Interviewer: The binder covers a patch of strands, loops and a short helical stretch on an exported phage protein from Burkholderia.

The target sequence is: MKKLVLLAMLVSGAASAQDAYVMFKGSPTTESVSADRYIYVLFKNKPCKLPIADAPYMHKAAIFNTANPDIGCWGKTLDASNAEVLIIGPYGHKSTAALTEFYSATLDKDGTGHITGRAMSFDEYLSNIKKSQHRSD

The starting minibinder, 73 residues long, is: TAEELLAQLDGDDDDDLYLFVKMYARQLYSRYRETGDEEALETLRYLVENAEDFKGNEARLAEVRRRFPRRGQ

What is that patch like?

Designer: It has a hydrophobic center, including target F43, F64, P69 and I71, bordered by charged residues such as K46, K60, D70 and D110. The binder lays helix 2 across it, with helix 4 alongside. All the structures and changes in binding here come from computation, not measurement. Each step mutates the parent sequence, meaning the best design so far, and only a predicted improvement replaces it.

Interviewer: In helix 2, L17 grazes target I71 and S30 hydrogen-bonds to target D36. With L17I+S30A, would binding suffer?

Designer: No, it is predicted to improve, so both mutations enter the parent sequence. I17 grazes target K60 and I71, A30 still rests against target D36, and binder R26 gains a salt bridge to target D110. Alanine may steady the helix, though neither mutation is tested alone.

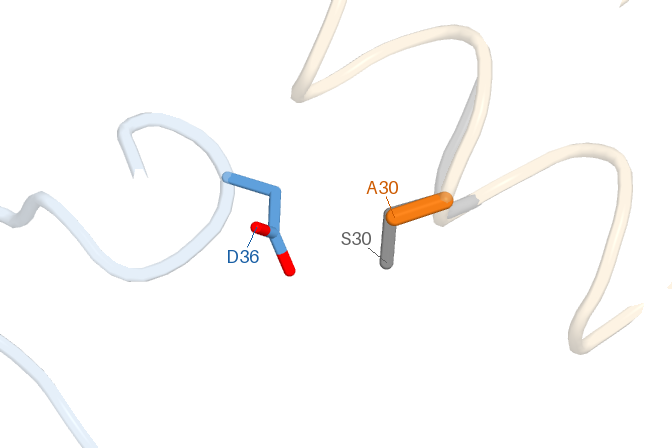
S30A beside target D36, with the old side chain gray, the new one orange and the target blue. Throughout, dashed lines are the polar contacts of just the one model drawn; some don't hold up in repeat predictions, and the text doesn't count them.

Interviewer: R65, in helix 4, pairs with target D70, hydrogen-bonds to the target's N68 backbone and leans on its Y91. Binder I17 and loop residue R70 make only light contact. What is your estimate for I17E+R65Y+R70H?

Designer: It likely impairs binding. E17 gains a salt bridge to target K60, but Y65 and H70 only skim the surface. Losing the polar contacts of R65 may outweigh that gain.

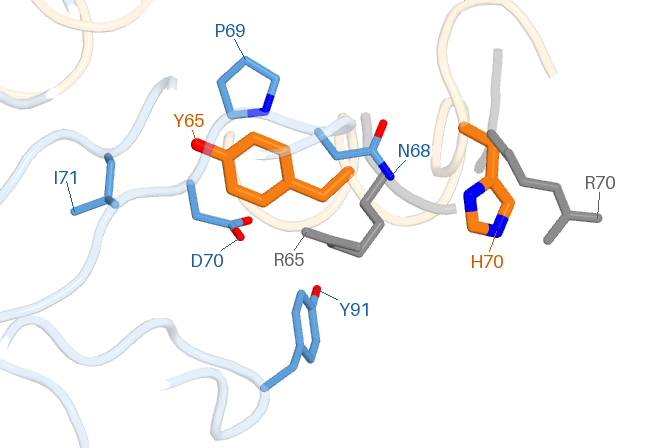
R65Y and R70H near target N68, D70 and Y91.

Interviewer: E58, in helix 4, forms a salt bridge with target K60. How do you rate E58R?

Designer: Neutral, most likely, so it isn't kept. R58 settles against target I71, while binder R65 loses its bridge to target D70. The new packing may offset the lost charge pairing.

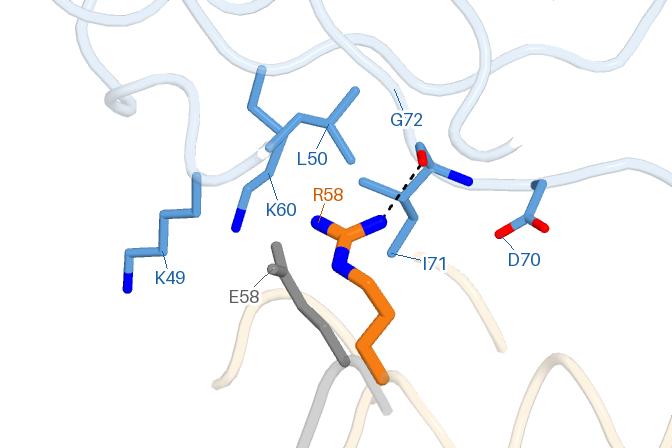
E58R near target K60, D70 and I71.

Interviewer: If R65S alone removed the arginine that contacts target N68, D70 and Y91, would binding suffer?

Designer: Yes, it is expected to. S65 touches only target N68, and binder Q27 loses its hydrogen bond to the target's D36 backbone. Serine is probably too short to span this edge.

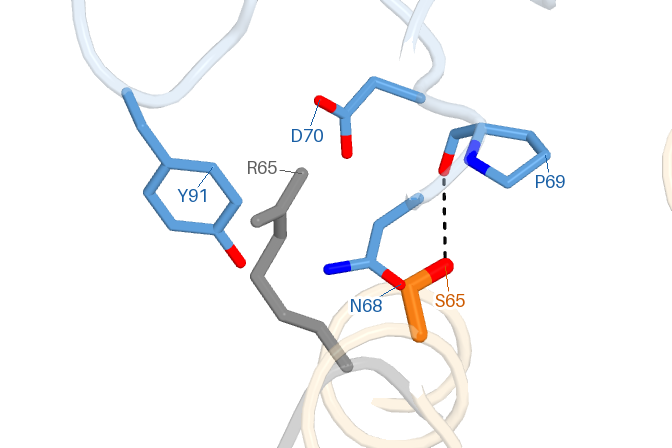
R65S with target N68, D70 and Y91.

Interviewer: Loop residue D14 brushes target Q18 and K46. Does D14T improve, impair or maintain binding?

Designer: It likely maintains it. T14 lies against target A15, and this peripheral position seems not to need its charge.

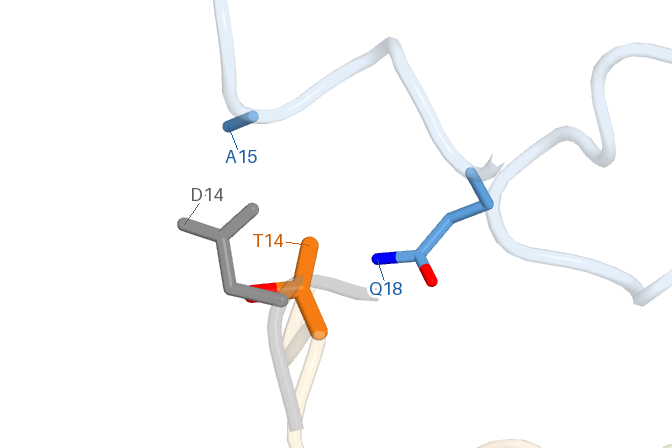
D14T beside target A15 and Q18.

Interviewer: F20, in helix 2, nestles among target A62, F64, P69, D70 and I71. Rate D14P+F20I, which also alters that lightly touching loop position.

Designer: Harmful, most likely. The binder shifts, I20 retains only target I71, and P14 has no lasting contact. A smaller side chain and a stiffer loop could each contribute.

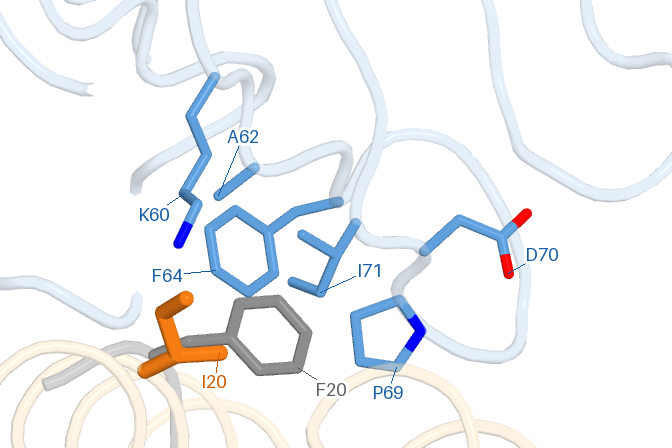
F20I among target A62, F64, P69 and I71.

Interviewer: M23, in helix 2, sits against target A35, Y38, F64 and G111. Would binding suffer with M23V?

Designer: Yes, the predicted loss is large. V23 no longer reaches target G111, and binder R26 and Q27 lose contacts with target D36. Long, flexible methionine probably fits this pocket in a way that short, branched valine cannot.

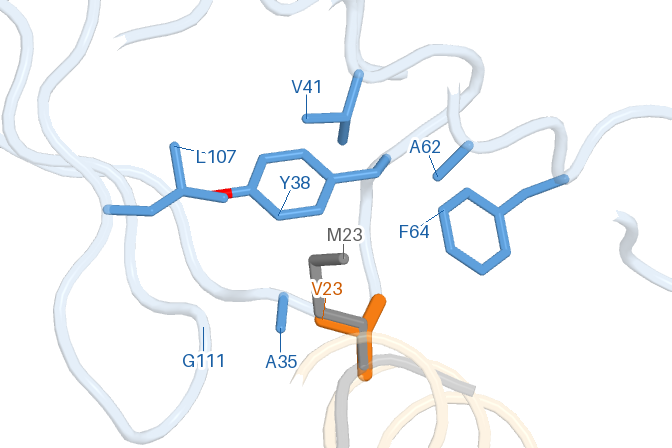
M23V among target A35, Y38, F64 and G111.

Interviewer: In helix 4, E58 pairs with target K60, and the binder's A62 just reaches target Y91. Estimate the effect of E58M+A62L.

Designer: It likely impairs binding. M58 meets target I71, while L62 still only grazes target Y91. The added hydrophobic bulk seems to bring too little packing to repay the lost salt bridge.

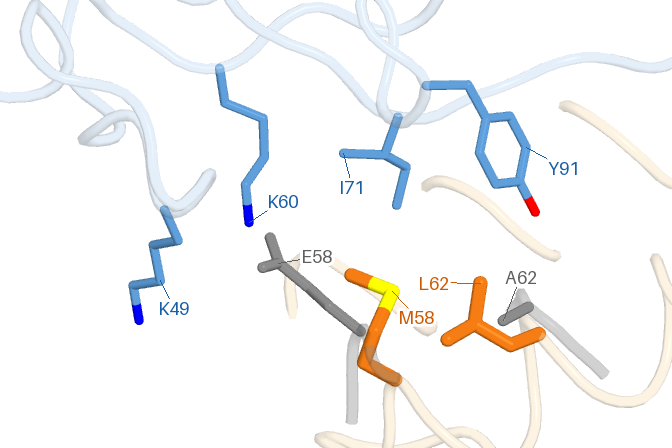
E58M and A62L near target K60, I71 and Y91.

Interviewer: Along helix 2, D16 touches target K46 and pairs with target K60, M23 fills its pocket, and Q27 hydrogen-bonds to the target backbone at A35, D36 and Y38. How does D16W+M23Y+Q27H rate?

Designer: Very harmful, most likely. The binder can't be placed reliably, so there are no new contacts to interpret. Bulky rings may disrupt charge pairing, pocket fit and hydrogen bonding together.

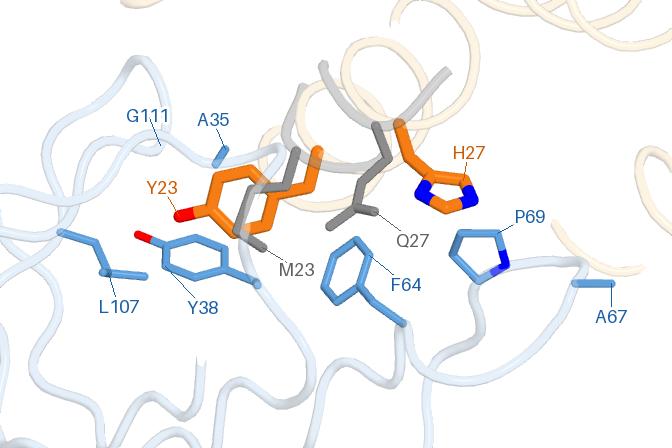
M23Y and Q27H with target A35, Y38, F64 and G111.

Interviewer: F20 covers the hydrophobic center, nearby Y24 rests on target P69, and D53 in helix 3 has no stable contact. Would F20L+Y24W+D53N hurt binding?

Designer: Yes, according to the prediction. W24 keeps target P69, but L20 holds only target I71, and binder Q27 loses its bond to the target's D36 backbone. Reduced coverage of the center is a plausible cause, though it isn't isolated.

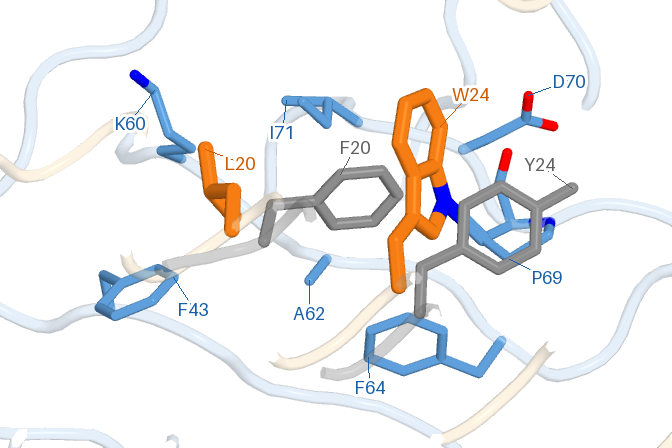
F20L and Y24W near target F64, P69 and I71.

Interviewer: T1, at the binder's N-terminus, makes no lasting contact with the target. What do you estimate for T1S?

Designer: It likely improves binding, and it joins the parent sequence. S1 makes no lasting contact either, so the interface doesn't explain the gain.

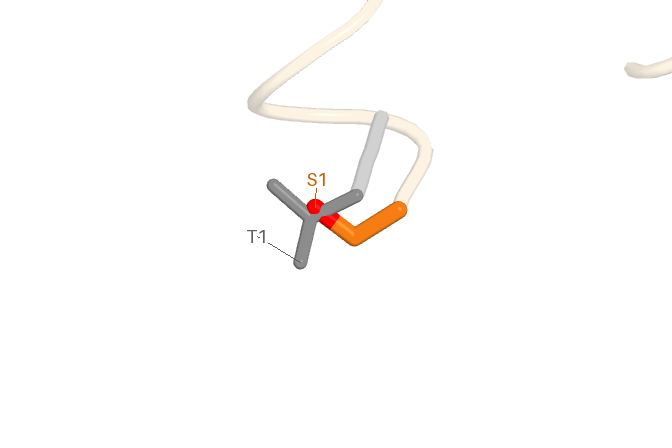
T1S, with no target residue close enough to draw.

Interviewer: In this parent sequence, E58 only brushes target K49 and I71. R33 in helix 2 and A59 in helix 4 have no regular target partners. Rate R33E+E58R+A59G.

Designer: Probably harmful. None of the new residues holds on to the target, the binder shifts, and its F20 leaves target F64 and P69. Glycine may loosen helix 4, but the charge reversals could also matter.

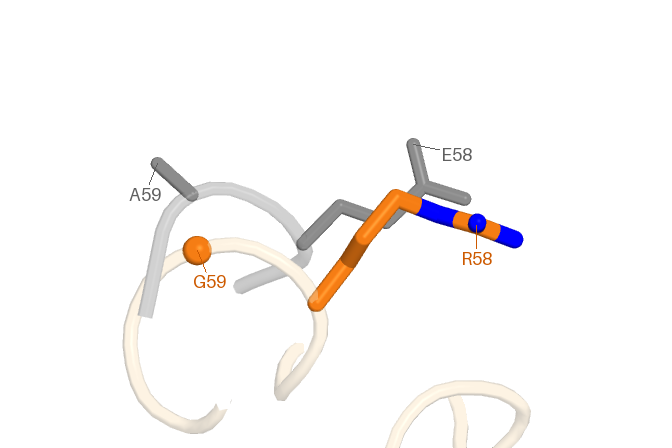
E58R and A59G, with the old binder laid onto the new pose and no target residue close enough to draw.

Interviewer: I17 grazes target I71, F20 occupies the center, and A30 touches target D36. Would binding suffer with I17M+F20Y+A30S?

Designer: Yes, modelled binding weakens. Yet M17 rests on target I71, Y20 keeps the ring's contacts and hydrogen-bonds to the target backbone at P69 and D70, and S30 bonds to target D36 again. These contacts don't explain the loss, although stripping water from hydroxyl groups can cost more than their new bonds return.

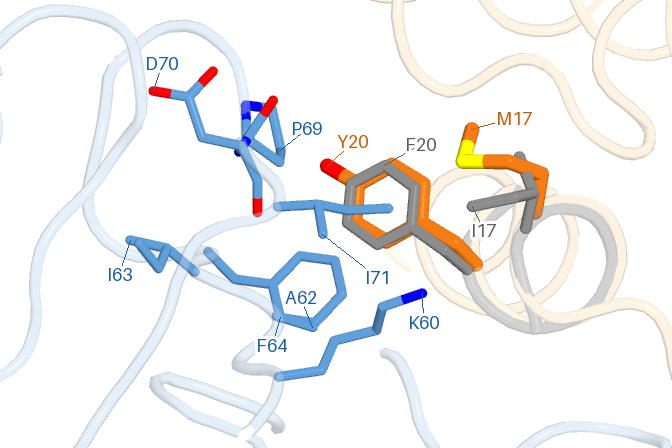
F20Y and I17M near target F64, P69, D70 and I71.

Interviewer: R31, in helix 2, skims target A67, and R70 now lies against target A67 and N68. Estimate F20I+R31M+R70N, which also replaces the central ring.

Designer: It likely maintains binding, leaving the parent sequence unchanged. I20 contacts target F43, A62 and I71, while M31 and N70 disengage. Binder I17 picks up target I71 and binder L19 moves to target L107, so repacking may sometimes compensate for losing the ring.

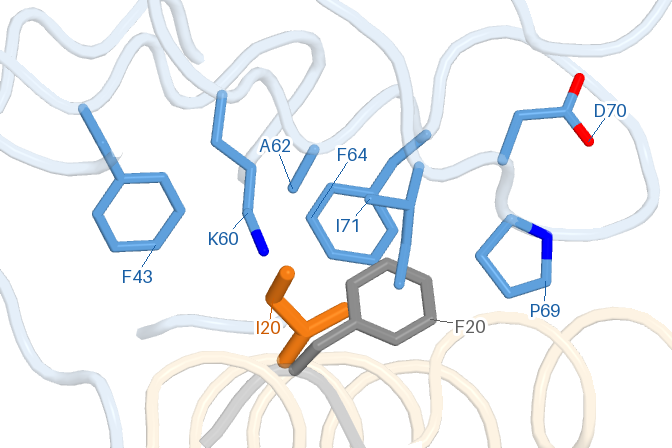
F20I among target F43, A62, F64 and I71.

Interviewer: With F20 on the center, E58 lightly touching target K49 and I71, and R70 on target A67 and N68, how do you rate F20M+E58F+R70K?

Designer: Severely harmful, most likely. M20 keeps only target A62 and I71, F58 meets target I71, and K70 touches target T66 and A67. Binder R65 also loses its backbone hydrogen bond to target N68. Thinner central packing may contribute, but no single mutation can take the blame.

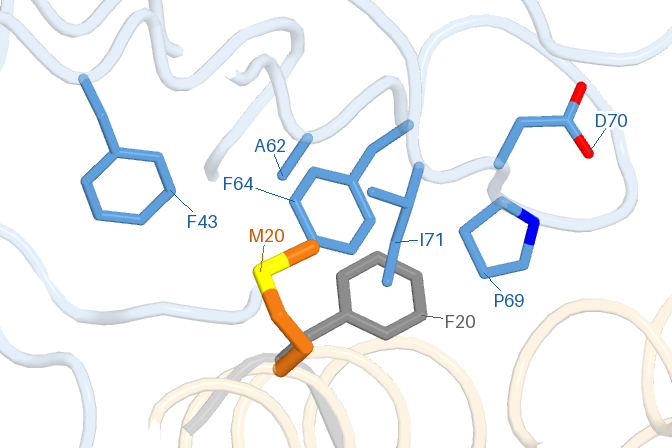
F20M with target A62, F64, P69 and I71.

Interviewer: Return to M23, enclosed by target A35, Y38, F64 and G111. If M23Y were made alone, would binding suffer?

Designer: Yes, predicted binding falls sharply, and no reliable bound arrangement emerges. Tyrosine is probably too bulky and rigid here. Together with valine, it suggests a pocket that is selective about shape.

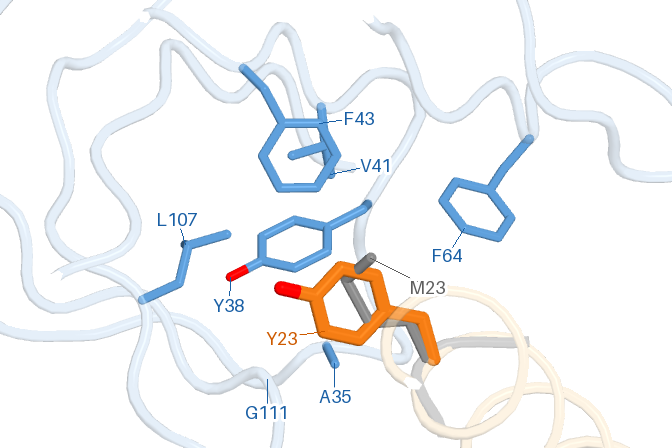
M23Y among target A35, Y38, F64 and G111.

Interviewer: In helix 2, R26 lies on target A35 and D36, and A30 on target D36. Terminal Q73 touches target A67. What is your estimate for R26Y+A30G+Q73M?

Designer: It likely impairs binding. Y26 keeps the same neighbors, but G30 and M73 lose theirs. The binder shifts, separating its D16 from target K60 and its F20 from target F64 and P69. Glycine may destabilize the main binding helix, though it isn't tested separately.

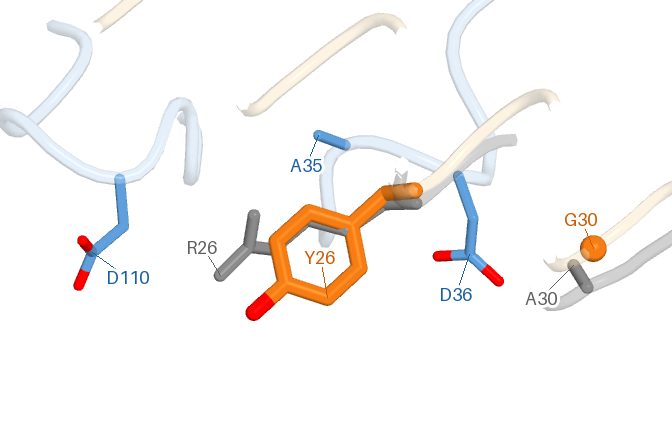
R26Y and A30G near target A35, D36 and D110.

Interviewer: Binder G11, in a loop, and R60, in helix 4, lack stable target contacts, while E58 grazes target K49 and I71. Rate G11D+E58R+R60K.

Designer: Beneficial, most likely, and it becomes the parent sequence. R58 forms a salt bridge with target D70 and rests against target P90, although binder R65 loses its hydrogen bond to target N68. Binder D11 and K60 stay unengaged. The new bridge may help, but E58R alone is predicted to be neutral in an earlier parent sequence, so any benefit seems to depend on context.

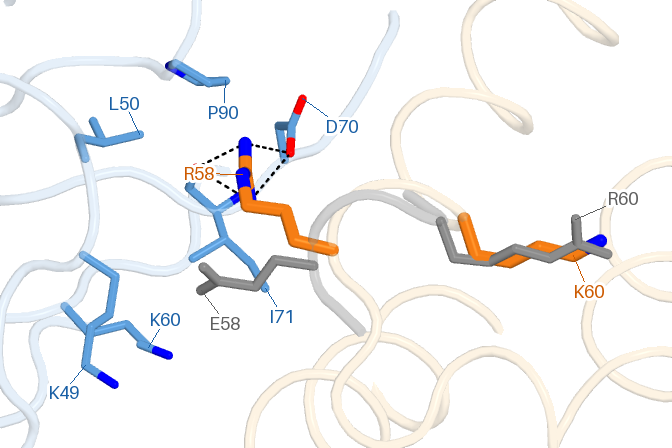
E58R and R60K with target K60, D70, I71 and P90.

Interviewer: Which design comes out best overall?

Designer: The one carrying T1S+G11D+L17I+S30A+E58R+R60K. It is predicted to bind far better than the start, with a confidently modelled interface.

Its sequence is: SAEELLAQLDDDDDDDIYLFVKMYARQLYARYRETGDEEALETLRYLVENAEDFKGNRAKLAEVRRRFPRRGQ

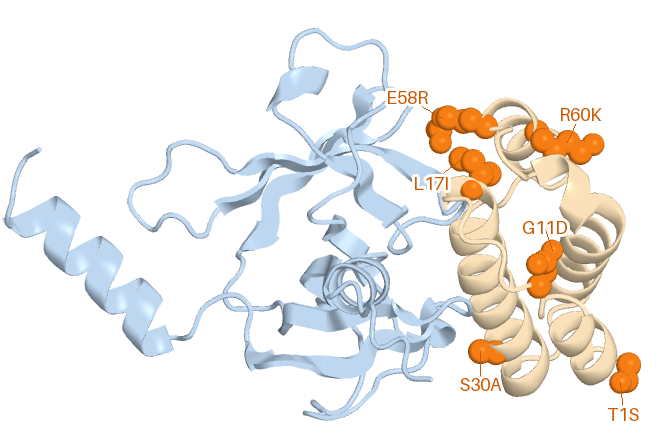
The whole final complex, with the target pale blue, the binder pale orange and the side chains that differ from the start as orange spheres.

Interviewer: What does this target want from a binder?

Designer: The predictions favor a well-formed helix 2 with closely fitted hydrophobic side chains. Methionine at binder position 23 is the clearest preference. Phenylalanine at 20 covers the center broadly, flanked by binder L19 and Y24, although isoleucine is tolerated in one combination.

Around that core, they favor complementary charges and hydrogen bonds to the target backbone. Binder D16 faces target K46 and K60, binder R26 faces target D110, and binder R58 can reach target D70. Binder Q27 bonds to the backbone of target A35 and Y38, while binder D12 and K22 bond to target K109. Alanine suits binder position 30, and on helix 4, L61 covers target I71 while the long R65 spans target N68 and Y91.

The predictions argue against valine or tyrosine at 23 and serine at 65. Less certainly, because those mutations come in groups, they disfavor glycine in the helices and most replacements of binder F20, even one that adds hydrogen bonds.